The target is an ArnR1-like winged helix-turn-helix domain-containing protein from Thermoprotei.

Target sequence: MQIDAKLALLILEELALRNGRVRKKYLKTYRMLTYWKGSEYSRKILNKLVEGRYLKIDGEYIVLLKTFKVNKSLNSIYREMRKVLASTS

Starting minibinder: SILEKLLEIAEKRVKEAEKKLDEESLEKAYKAAGVLIRAYEKAEKEGKKISPEIVKRMEKLIDRMINVLRKFRRKEIAEEQ

Backbone model:
Amino acid sequence: MQIDAKLALLILEELALRNGRVRKKYLKTYRMLTYWKGSEYSRKILNKLVEGRYLKIDGEYIVLLKTFKVNKSLNSIYREMRKVLASTS
Amino acid sequence: SILEKLLEIAEKRVKEAEKKLDEESLEKAYKAAGVLIRAYEKAEKEGKKISPEIVKRMEKLIDRMINVLRKFRRKEIAEEQ
Repeated sequence: MQIDAKLALLILEELALRNGRVRKKYLKTYRMLTYWKGSEYSRKILNKLVEGRYLKIDGEYIVLLKTFKVNKSLNSIYREMRKVLASTS
Repeated sequence: SILEKLLEIAEKRVKEAEKKLDEESLEKAYKAAGVLIRAYEKAEKEGKKISPEIVKRMEKLIDRMINVLRKFRRKEIAEEQ
């Protein structure tokens, strides 16, 4: 089941909608991921996004590094996200 | 089966969240989906065979829930502005 990539895209979309910078505790998608599969899982997803240069962690803040078009379908970058998440399995 | 029962519950809550599009219904939906996902992963790890129909329903449910989450997030942020 390929939900990891879709959830990673939700994190990025939320960051983009919040002007690319948000405190970790207010990133609701990240908190939902923690509820679903635990803090180890949500940290892994975040770390993979850092490794892919989609975002960085700056203390308590998560900062978006790549520009996304918020009105665009997530399907257009879904394949790329699957590759990013699988590359460090 | 336990997966069918959990799936039925999650499907009901996602349907309600799609209709209401509020924080309470959304929270109930993703909590039910979380229970289902954890049960599915446990069964898969134990090597249990899971019917293809159940897998298809789970994939559709997760897509539906993700779409509701996207709609709610956009609504929430628009209201903050």

All structures and binding outcomes here come from computation, not measurement.

Design 1 changes binder Gly34 to Tyr, Arg38 to Lys, Glu41 to Asp and Gln81 to Arg. On helix 2, Gly34 grazes target Trp36, Arg38 hydrogen-bonds to the backbone of target Tyr35, and Glu41 forms a salt bridge with target Lys37; the terminal Gln81 has no lasting contact. Predicted binding is about unchanged, so the starting design remains the incumbent. Tyr34 rests against target Lys37, but the hydrogen bond and salt bridge disappear and the binder shifts. New packing may offset the lost polar contacts.

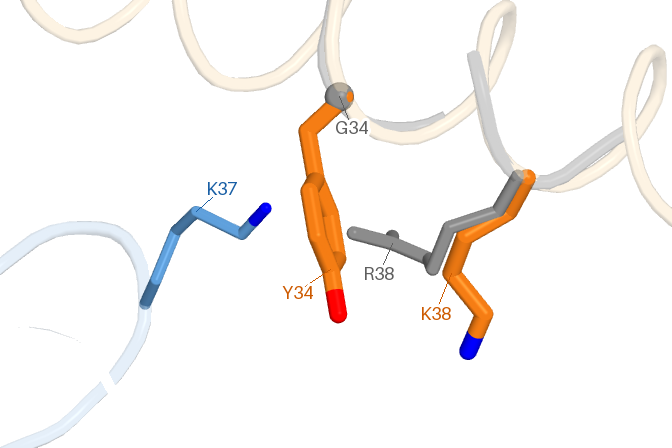
Gly34 to Tyr and Arg38 to Lys near target Lys37, with the old binder overlaid on the new pose; old side chains are gray, new ones orange and target residues blue. In every panel, a dashed line is a polar contact in that particular model; some don't hold up in repeat predictions, and the text doesn't count them.

Design 2 substitutes two acids on helix 3, Asp63 to Arg and Glu80 to Phe. They normally pair with target Lys6 and Arg18, respectively. The result is a predicted loss, with no reliable placement of the binder. Both target charges lose an acidic partner, and Arg63 may also repel target Lys6.

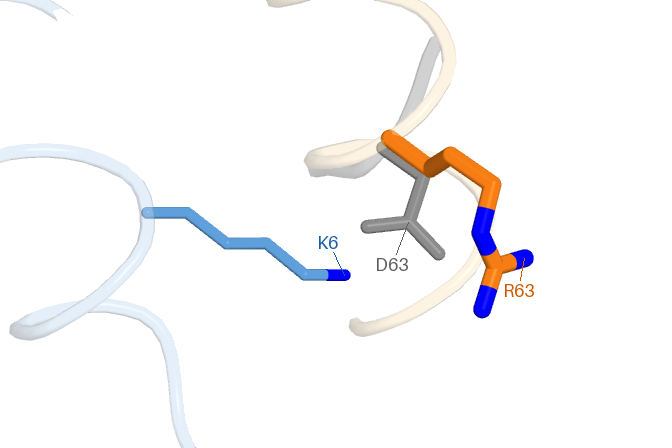
Asp63 to Arg beside target Lys6, with the variant overlaid on the earlier pose.

Design 3 combines Arg38 to Lys with Ile77 to Val. Arg38 bonds to the backbone of target Tyr35, while Ile77, late in helix 3, lies against target Leu17 and Arg18. Neither a gain nor a loss is predicted, and the incumbent stays. Lys38 only brushes target Tyr35 and Val77 loses contact, but the binder moves and its Glu27 pairs with target Lys28, which may compensate.

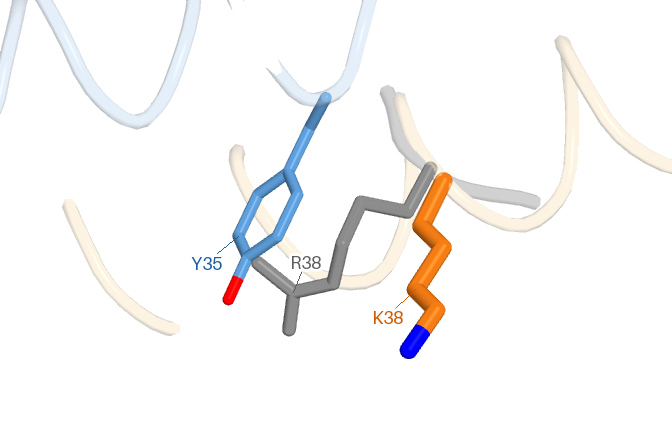
Arg38 to Lys near target Tyr35, with the old binder overlaid on the new pose.

Design 4 changes Lys31 to Ile and Ile66 to Val. Lys31 touches target Tyr35, and Ile66, on helix 3, sits against target Lys6, Leu7 and Leu10. A predicted loss follows, and the binding pose is uncertain. Valine may be too short to fill that patch, though the substitution at 31 could also contribute.

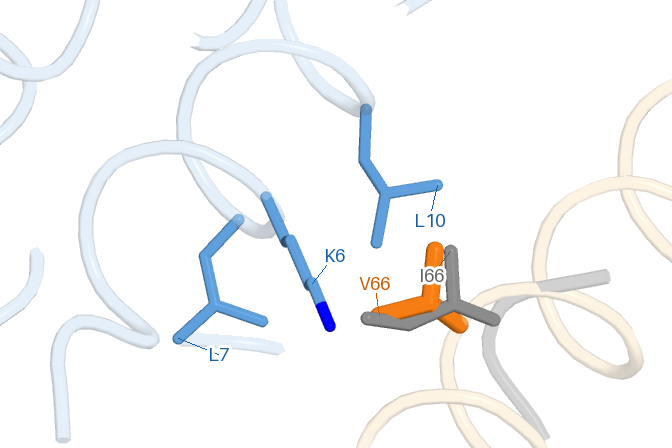
Ile66 to Val with target Lys6, Leu7 and Leu10.

Design 5 alters successive turns of helix 3, Leu69 to Phe and Arg73 to Leu. Leu69 touches target Leu10 and Met32. Arg73 lies along target Glu14 and Leu17, forming a salt bridge with the former and a hydrogen bond to target Thr29. The pair gives a predicted gain and becomes the incumbent. Phe69 keeps the leucine's partners and adds target Lys28 and Thr29, while Leu73 packs against target Glu14 and Lys28. Binder Glu23 also gains a salt bridge to target Arg31. Broader nonpolar packing apparently outweighs the arginine's polar bonds, although neither substitution can be credited alone.

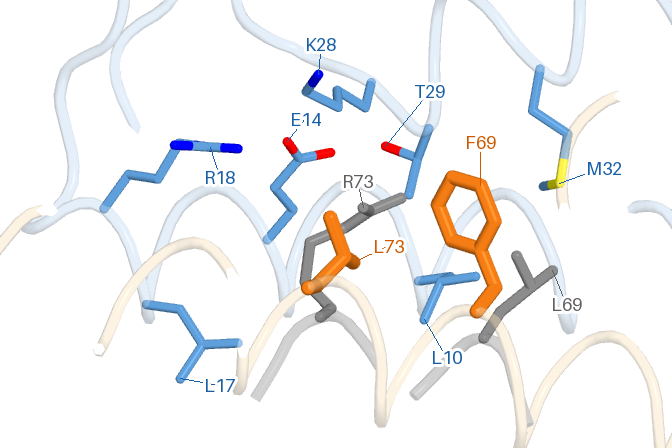
Leu69 to Phe and Arg73 to Leu among target Leu10, Glu14, Leu17, Lys28, Thr29 and Met32.

Design 6 changes Gly34 to Ile, at the edge of target Trp36, and Met58 to Arg, where helix 3 meets target Met1. The predicted loss is large, and no dependable pose emerges. A β-branched residue at 34 might crowd the interface, or arginine might suit the methionine contact poorly. Size alone at 34 is an unlikely explanation, since design 1 accommodates tyrosine there.

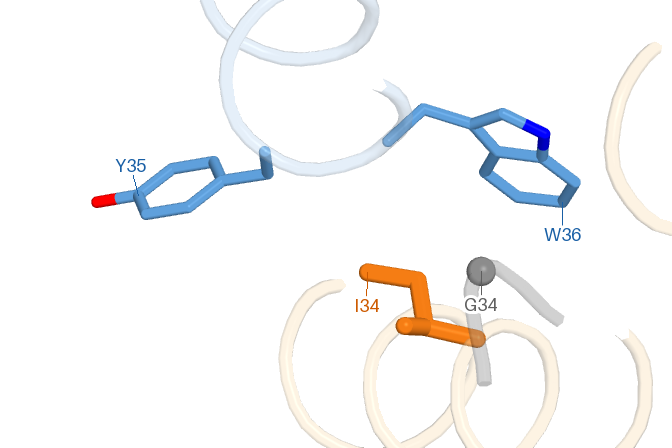
Gly34 to Ile beside target Tyr35 and Trp36.

Design 7 pairs Tyr30 to Ile with Leu73 to Gln. Tyr30, on helix 2, covers target Met32, Tyr35 and Trp36, and Leu73 touches target Glu14 and Lys28. This brings a predicted loss. Ile30 keeps the tyrosine's partners, but Gln73 retains only target Glu14. Binder Glu76 also stops packing against target Lys28, and the salt bridge to target Arg31 goes. Thinner packing around position 73 is a plausible cause.

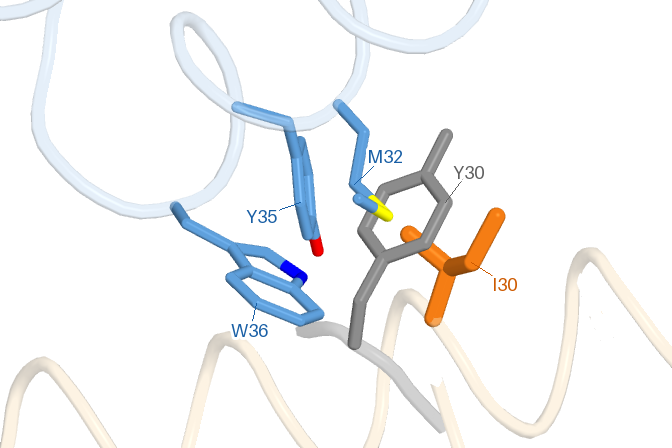
Tyr30 to Ile with target Met32, Tyr35 and Trp36.

Design 8 changes Arg38 to Tyr, Glu59 to Gly, Ile66 to Ser and Leu73 to Lys. In the incumbent, Arg38 bonds to the backbone of target Trp36 and Glu59 touches target Met1. Ile66 covers target Lys6, Leu7 and Leu10, and Leu73 meets target Glu14 and Lys28. A large predicted loss results, leaving the pose unresolved. Two nonpolar contacts become polar and glycine may loosen helix 3, so several causes are possible.

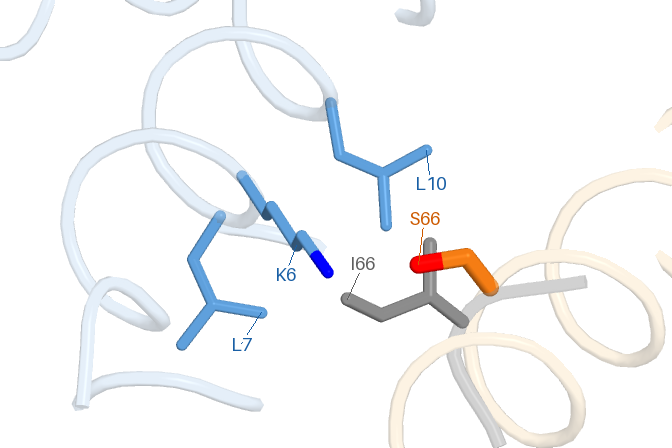
Ile66 to Ser near target Lys6, Leu7 and Leu10, with the variant overlaid on the earlier pose.

Design 9 makes the substitutions Glu23 to Asp and Asp63 to Leu. Glu23, on helix 2, bridges target Lys28 and Arg31, and Asp63 pairs with target Lys6. The prediction is a loss. The shorter Asp23 reaches only target Lys28, while Leu63 touches target Lys6 without balancing its charge. Both reach and charge probably matter at these basic sites.

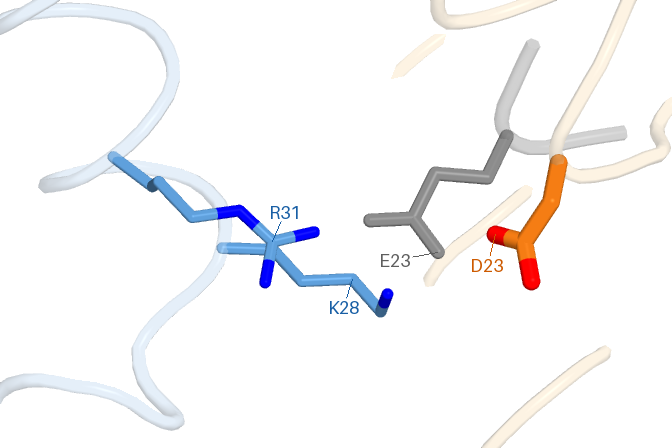
Glu23 to Asp with target Lys28 and Arg31.

Design 10 changes Phe69 to Lys and Phe72 to Tyr on helix 3. Phe69 spans target Leu10, Lys28, Thr29 and Met32, and Phe72 leans on target Lys28. Together they produce a large predicted loss. Lys69 gives up target Thr29 and Met32, Tyr72 makes no stable contact, and binder Glu23 loses its salt bridges. A positive charge likely fits badly in a nonpolar site bordered by target Lys28.

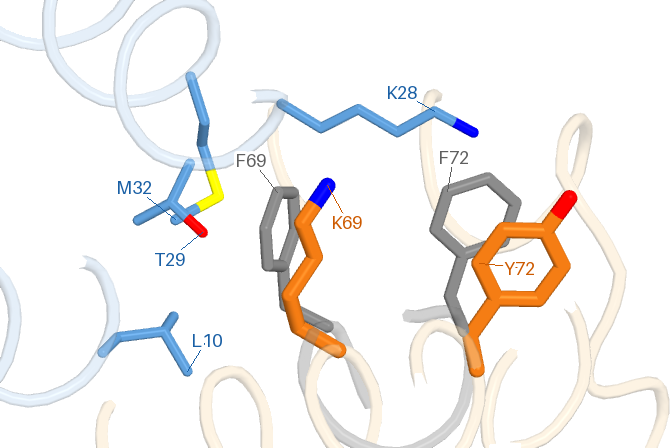
Phe69 to Lys and Phe72 to Tyr with target Leu10, Lys28, Thr29 and Met32.

Design 11 combines Tyr30 to Ile with Ile66 to Glu. Tyr30 contacts target Met32, Tyr35 and Trp36; Ile66 contacts target Lys6, Leu7 and Leu10. A loss is predicted. Glu66 forms a salt bridge with target Lys6 and a hydrogen bond to target Tyr78 but leaves the leucines, and Ile30 no longer reaches target Tyr35. The new polar bonds seem a poor exchange for covering hydrophobic surface.

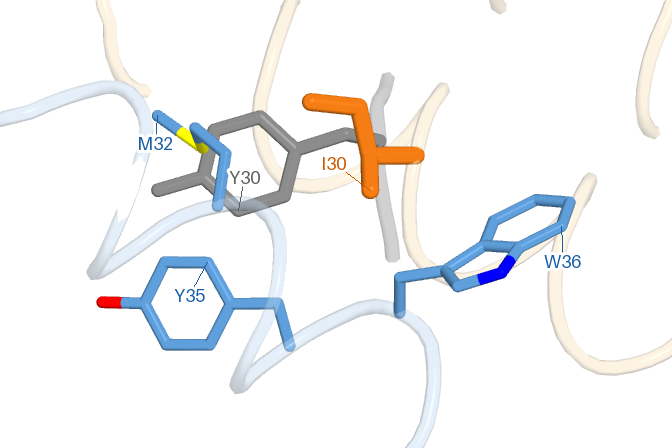
Tyr30 to Ile beside target Met32, Tyr35 and Trp36.

Design 12 changes Tyr30 to Met, at that same patch, and Glu76 to Val, where helix 3 forms salt bridges with target Arg18 and Lys28. Predicted binding holds about level, and the incumbent is retained. Met30 keeps target Met32 and Trp36, binder Glu27 picks up target Tyr35, and Val76 merely skims target Lys28. Neither the ring at 30 nor the charge at 76 appears essential.

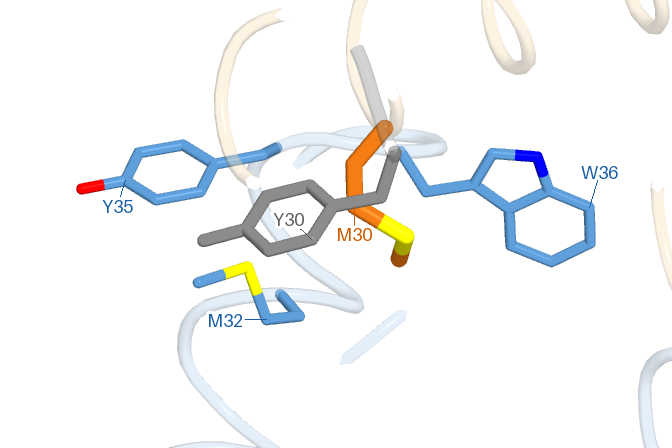
Tyr30 to Met with target Met32, Tyr35 and Trp36.

Design 13 carries Ala33 to Val, Glu41 to Gly, Glu59 to Gln and Phe69 to Tyr. The first three original residues contact target Trp36, Lys37 and Met1, respectively, and Phe69 lies among target Leu10, Lys28, Thr29 and Met32. The combination yields a predicted loss. Val33 and Gln59 keep their partners, but Gly41 has none. Tyr69 hydrogen-bonds to the backbone of target Lys28 and leaves target Leu10 and Thr29. Satisfying the hydroxyl may pull the ring out of place, although the lost salt bridge at 41 could matter too.

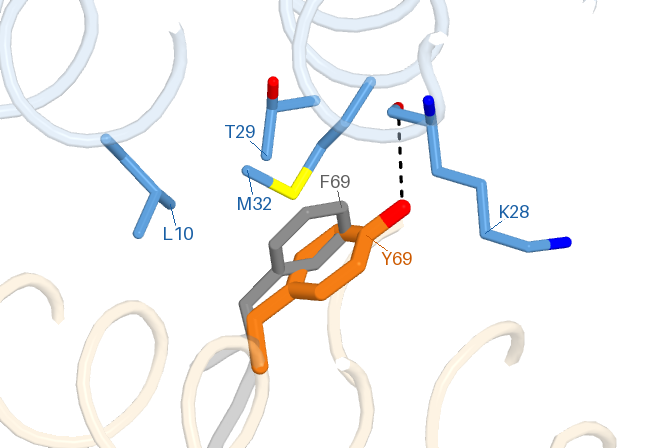
Phe69 to Tyr among target Leu10, Lys28, Thr29 and Met32.

Design 14 changes Arg38 to Tyr and Leu73 to Tyr. Arg38 bonds to the backbone of target Trp36, and Leu73 rests on target Glu14 and Lys28. The outcome is a predicted loss. Tyr38 has no steady partner, whereas Tyr73 hydrogen-bonds to target Glu13 and touches target Glu14, Leu17 and Thr29. Elsewhere, binder Ile62 loses target Trp36 and binder Ile66 loses target Leu7, suggesting that the bulkier ring may disturb how helix 3 sits.

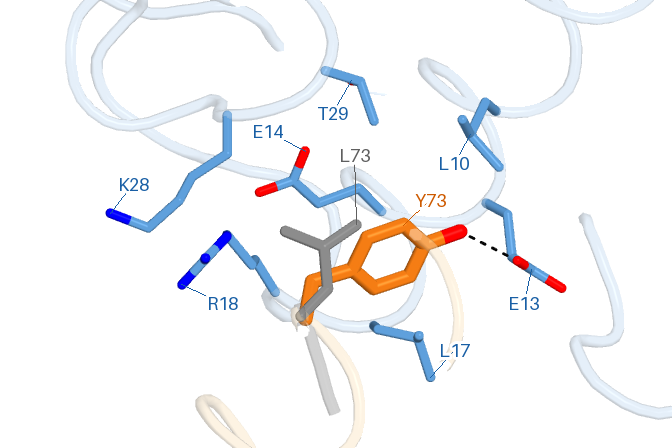
Leu73 to Tyr with target Glu13, Glu14, Leu17, Lys28 and Thr29.

Design 15 alters helix 2 with Lys31 to Glu and Ile37 to Tyr. Lys31 touches target Tyr35, and Ile37 touches target Trp36. A predicted gain makes this the incumbent. Tyr37 stays on target Trp36, while Glu31 hardly meets target Tyr35. Binder Glu27 now packs against target Met32 and Tyr35, and binder Glu23 against target Lys28, as binder Tyr30 withdraws from target Tyr35 and Trp36. Helix 2 may be settling more favorably, but the contacts give no clear explanation.

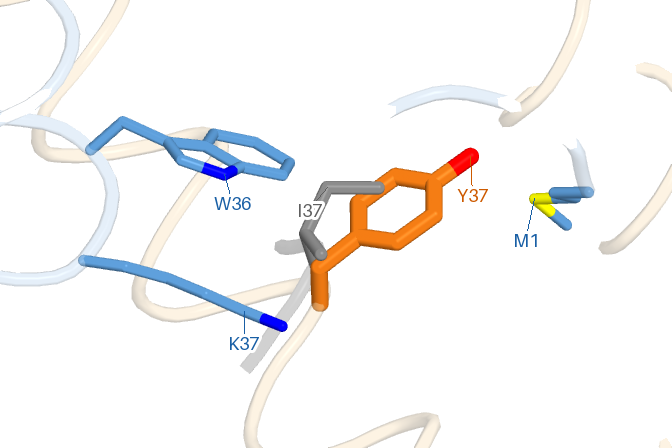
Ile37 to Tyr near target Met1, Trp36 and Lys37.

Design 16 changes Tyr30 to Glu, Ile62 to Glu, Ile66 to Phe and Val68 to Leu. Tyr30 now touches only target Met32, Ile62 lies against target Ile3 and Trp36, and Ile66 covers target Lys6, Leu7 and Leu10. Val68 has no regular target contact. The set earns a predicted gain and is carried forward. Glu30 pairs with target Arg31 while touching target Met32 and Tyr35, and Glu62 keeps the isoleucine's partners while adding a salt bridge to target Lys37. Phe66 occupies the same patch as before, Leu68 stays off the interface, and binder Phe69 now reaches target Leu33 and Trp36. The benefit plausibly combines fuller aromatic packing with glutamates that pack through their carbons and pair through their tips, though the individual shares are unknown.

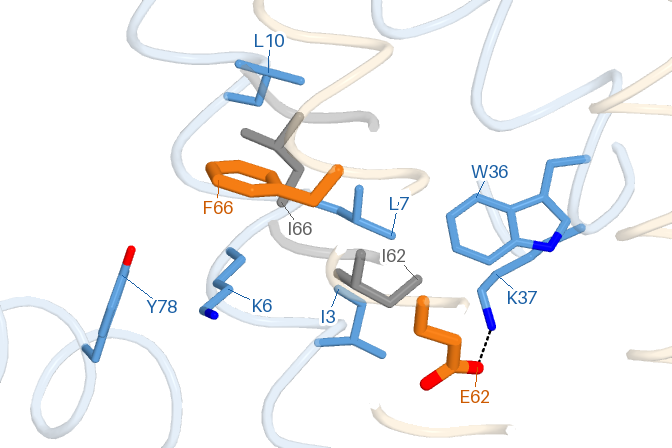
Ile66 to Phe and Ile62 to Glu with target Ile3, Lys6, Leu7, Leu10, Trp36 and Lys37.

Design 17 changes Asp63 to Ile, Phe66 to His, Arg70 to Asn and Ile77 to Glu, all on helix 3. Asp63 pairs with target Lys6, and Phe66 covers target Lys6, Leu7 and Leu10. Arg70 touches target Leu10 and pairs with target Glu13, while Ile77 meets target Leu17 and Arg18. There is a large predicted loss, and the binder cannot be placed with confidence. Removing salt bridges while making nonpolar contacts polar probably weakens the whole helix face.

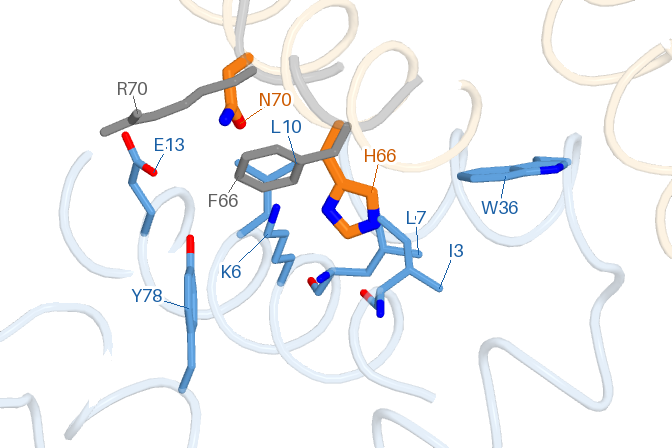
Phe66 to His and Arg70 to Asn near target Lys6, Leu7, Leu10 and Glu13, with the variant overlaid on the earlier pose.

Design 16 is the best overall, with a large predicted gain over the start and a confidently modelled interface. It carries Tyr30 to Glu, Lys31 to Glu, Ile37 to Tyr, Ile62 to Glu, Ile66 to Phe, Val68 to Leu, Leu69 to Phe and Arg73 to Leu.

Final sequence: SILEKLLEIAEKRVKEAEKKLDEESLEKAEEAAGVLYRAYEKAEKEGKKISPEIVKRMEKLEDRMFNLFRKFLRKEIAEEQ

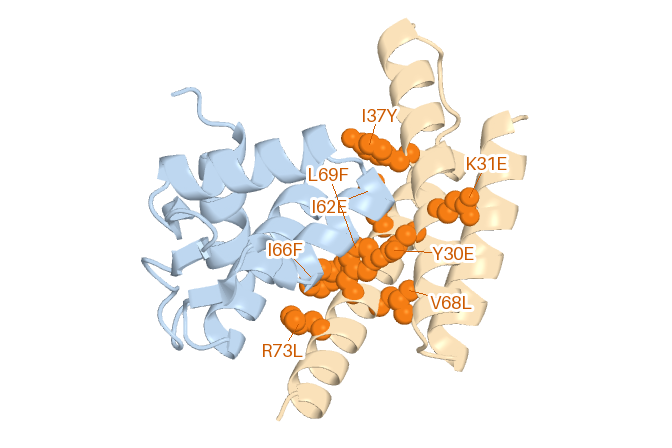
The final complex, with the target pale blue, the binder pale orange and side chains that differ from the start as orange spheres.

The predictions favor a nonpolar ridge on binder helix 3: phenylalanine at 66 over target Lys6, Leu7 and Leu10, phenylalanine at 69 among target Leu10, Met32, Leu33 and Trp36, and leucine at 73 against target Glu14, Leu17 and Thr29. Binder Ala33 and Met65 also cover target Trp36, and binder Tyr37 lies against target Lys37.

Around that ridge they favor complementary charges. Binder acids at 23, 30, 62, 63 and 80 meet target Lys28, Arg31, Lys37, Lys6 and Arg18, respectively, and binder arginines at 70 and 74 meet target Glu13. Binder positions 30, 76 and 77 tolerate some variation.

Because every design changes several residues, each preference is an inference. With that caution, the predictions argue against small or polar residues at binder position 66, a charge or hydroxyl at 69, polar or bulky replacements for the leucine at 73, and removing the acid at 63.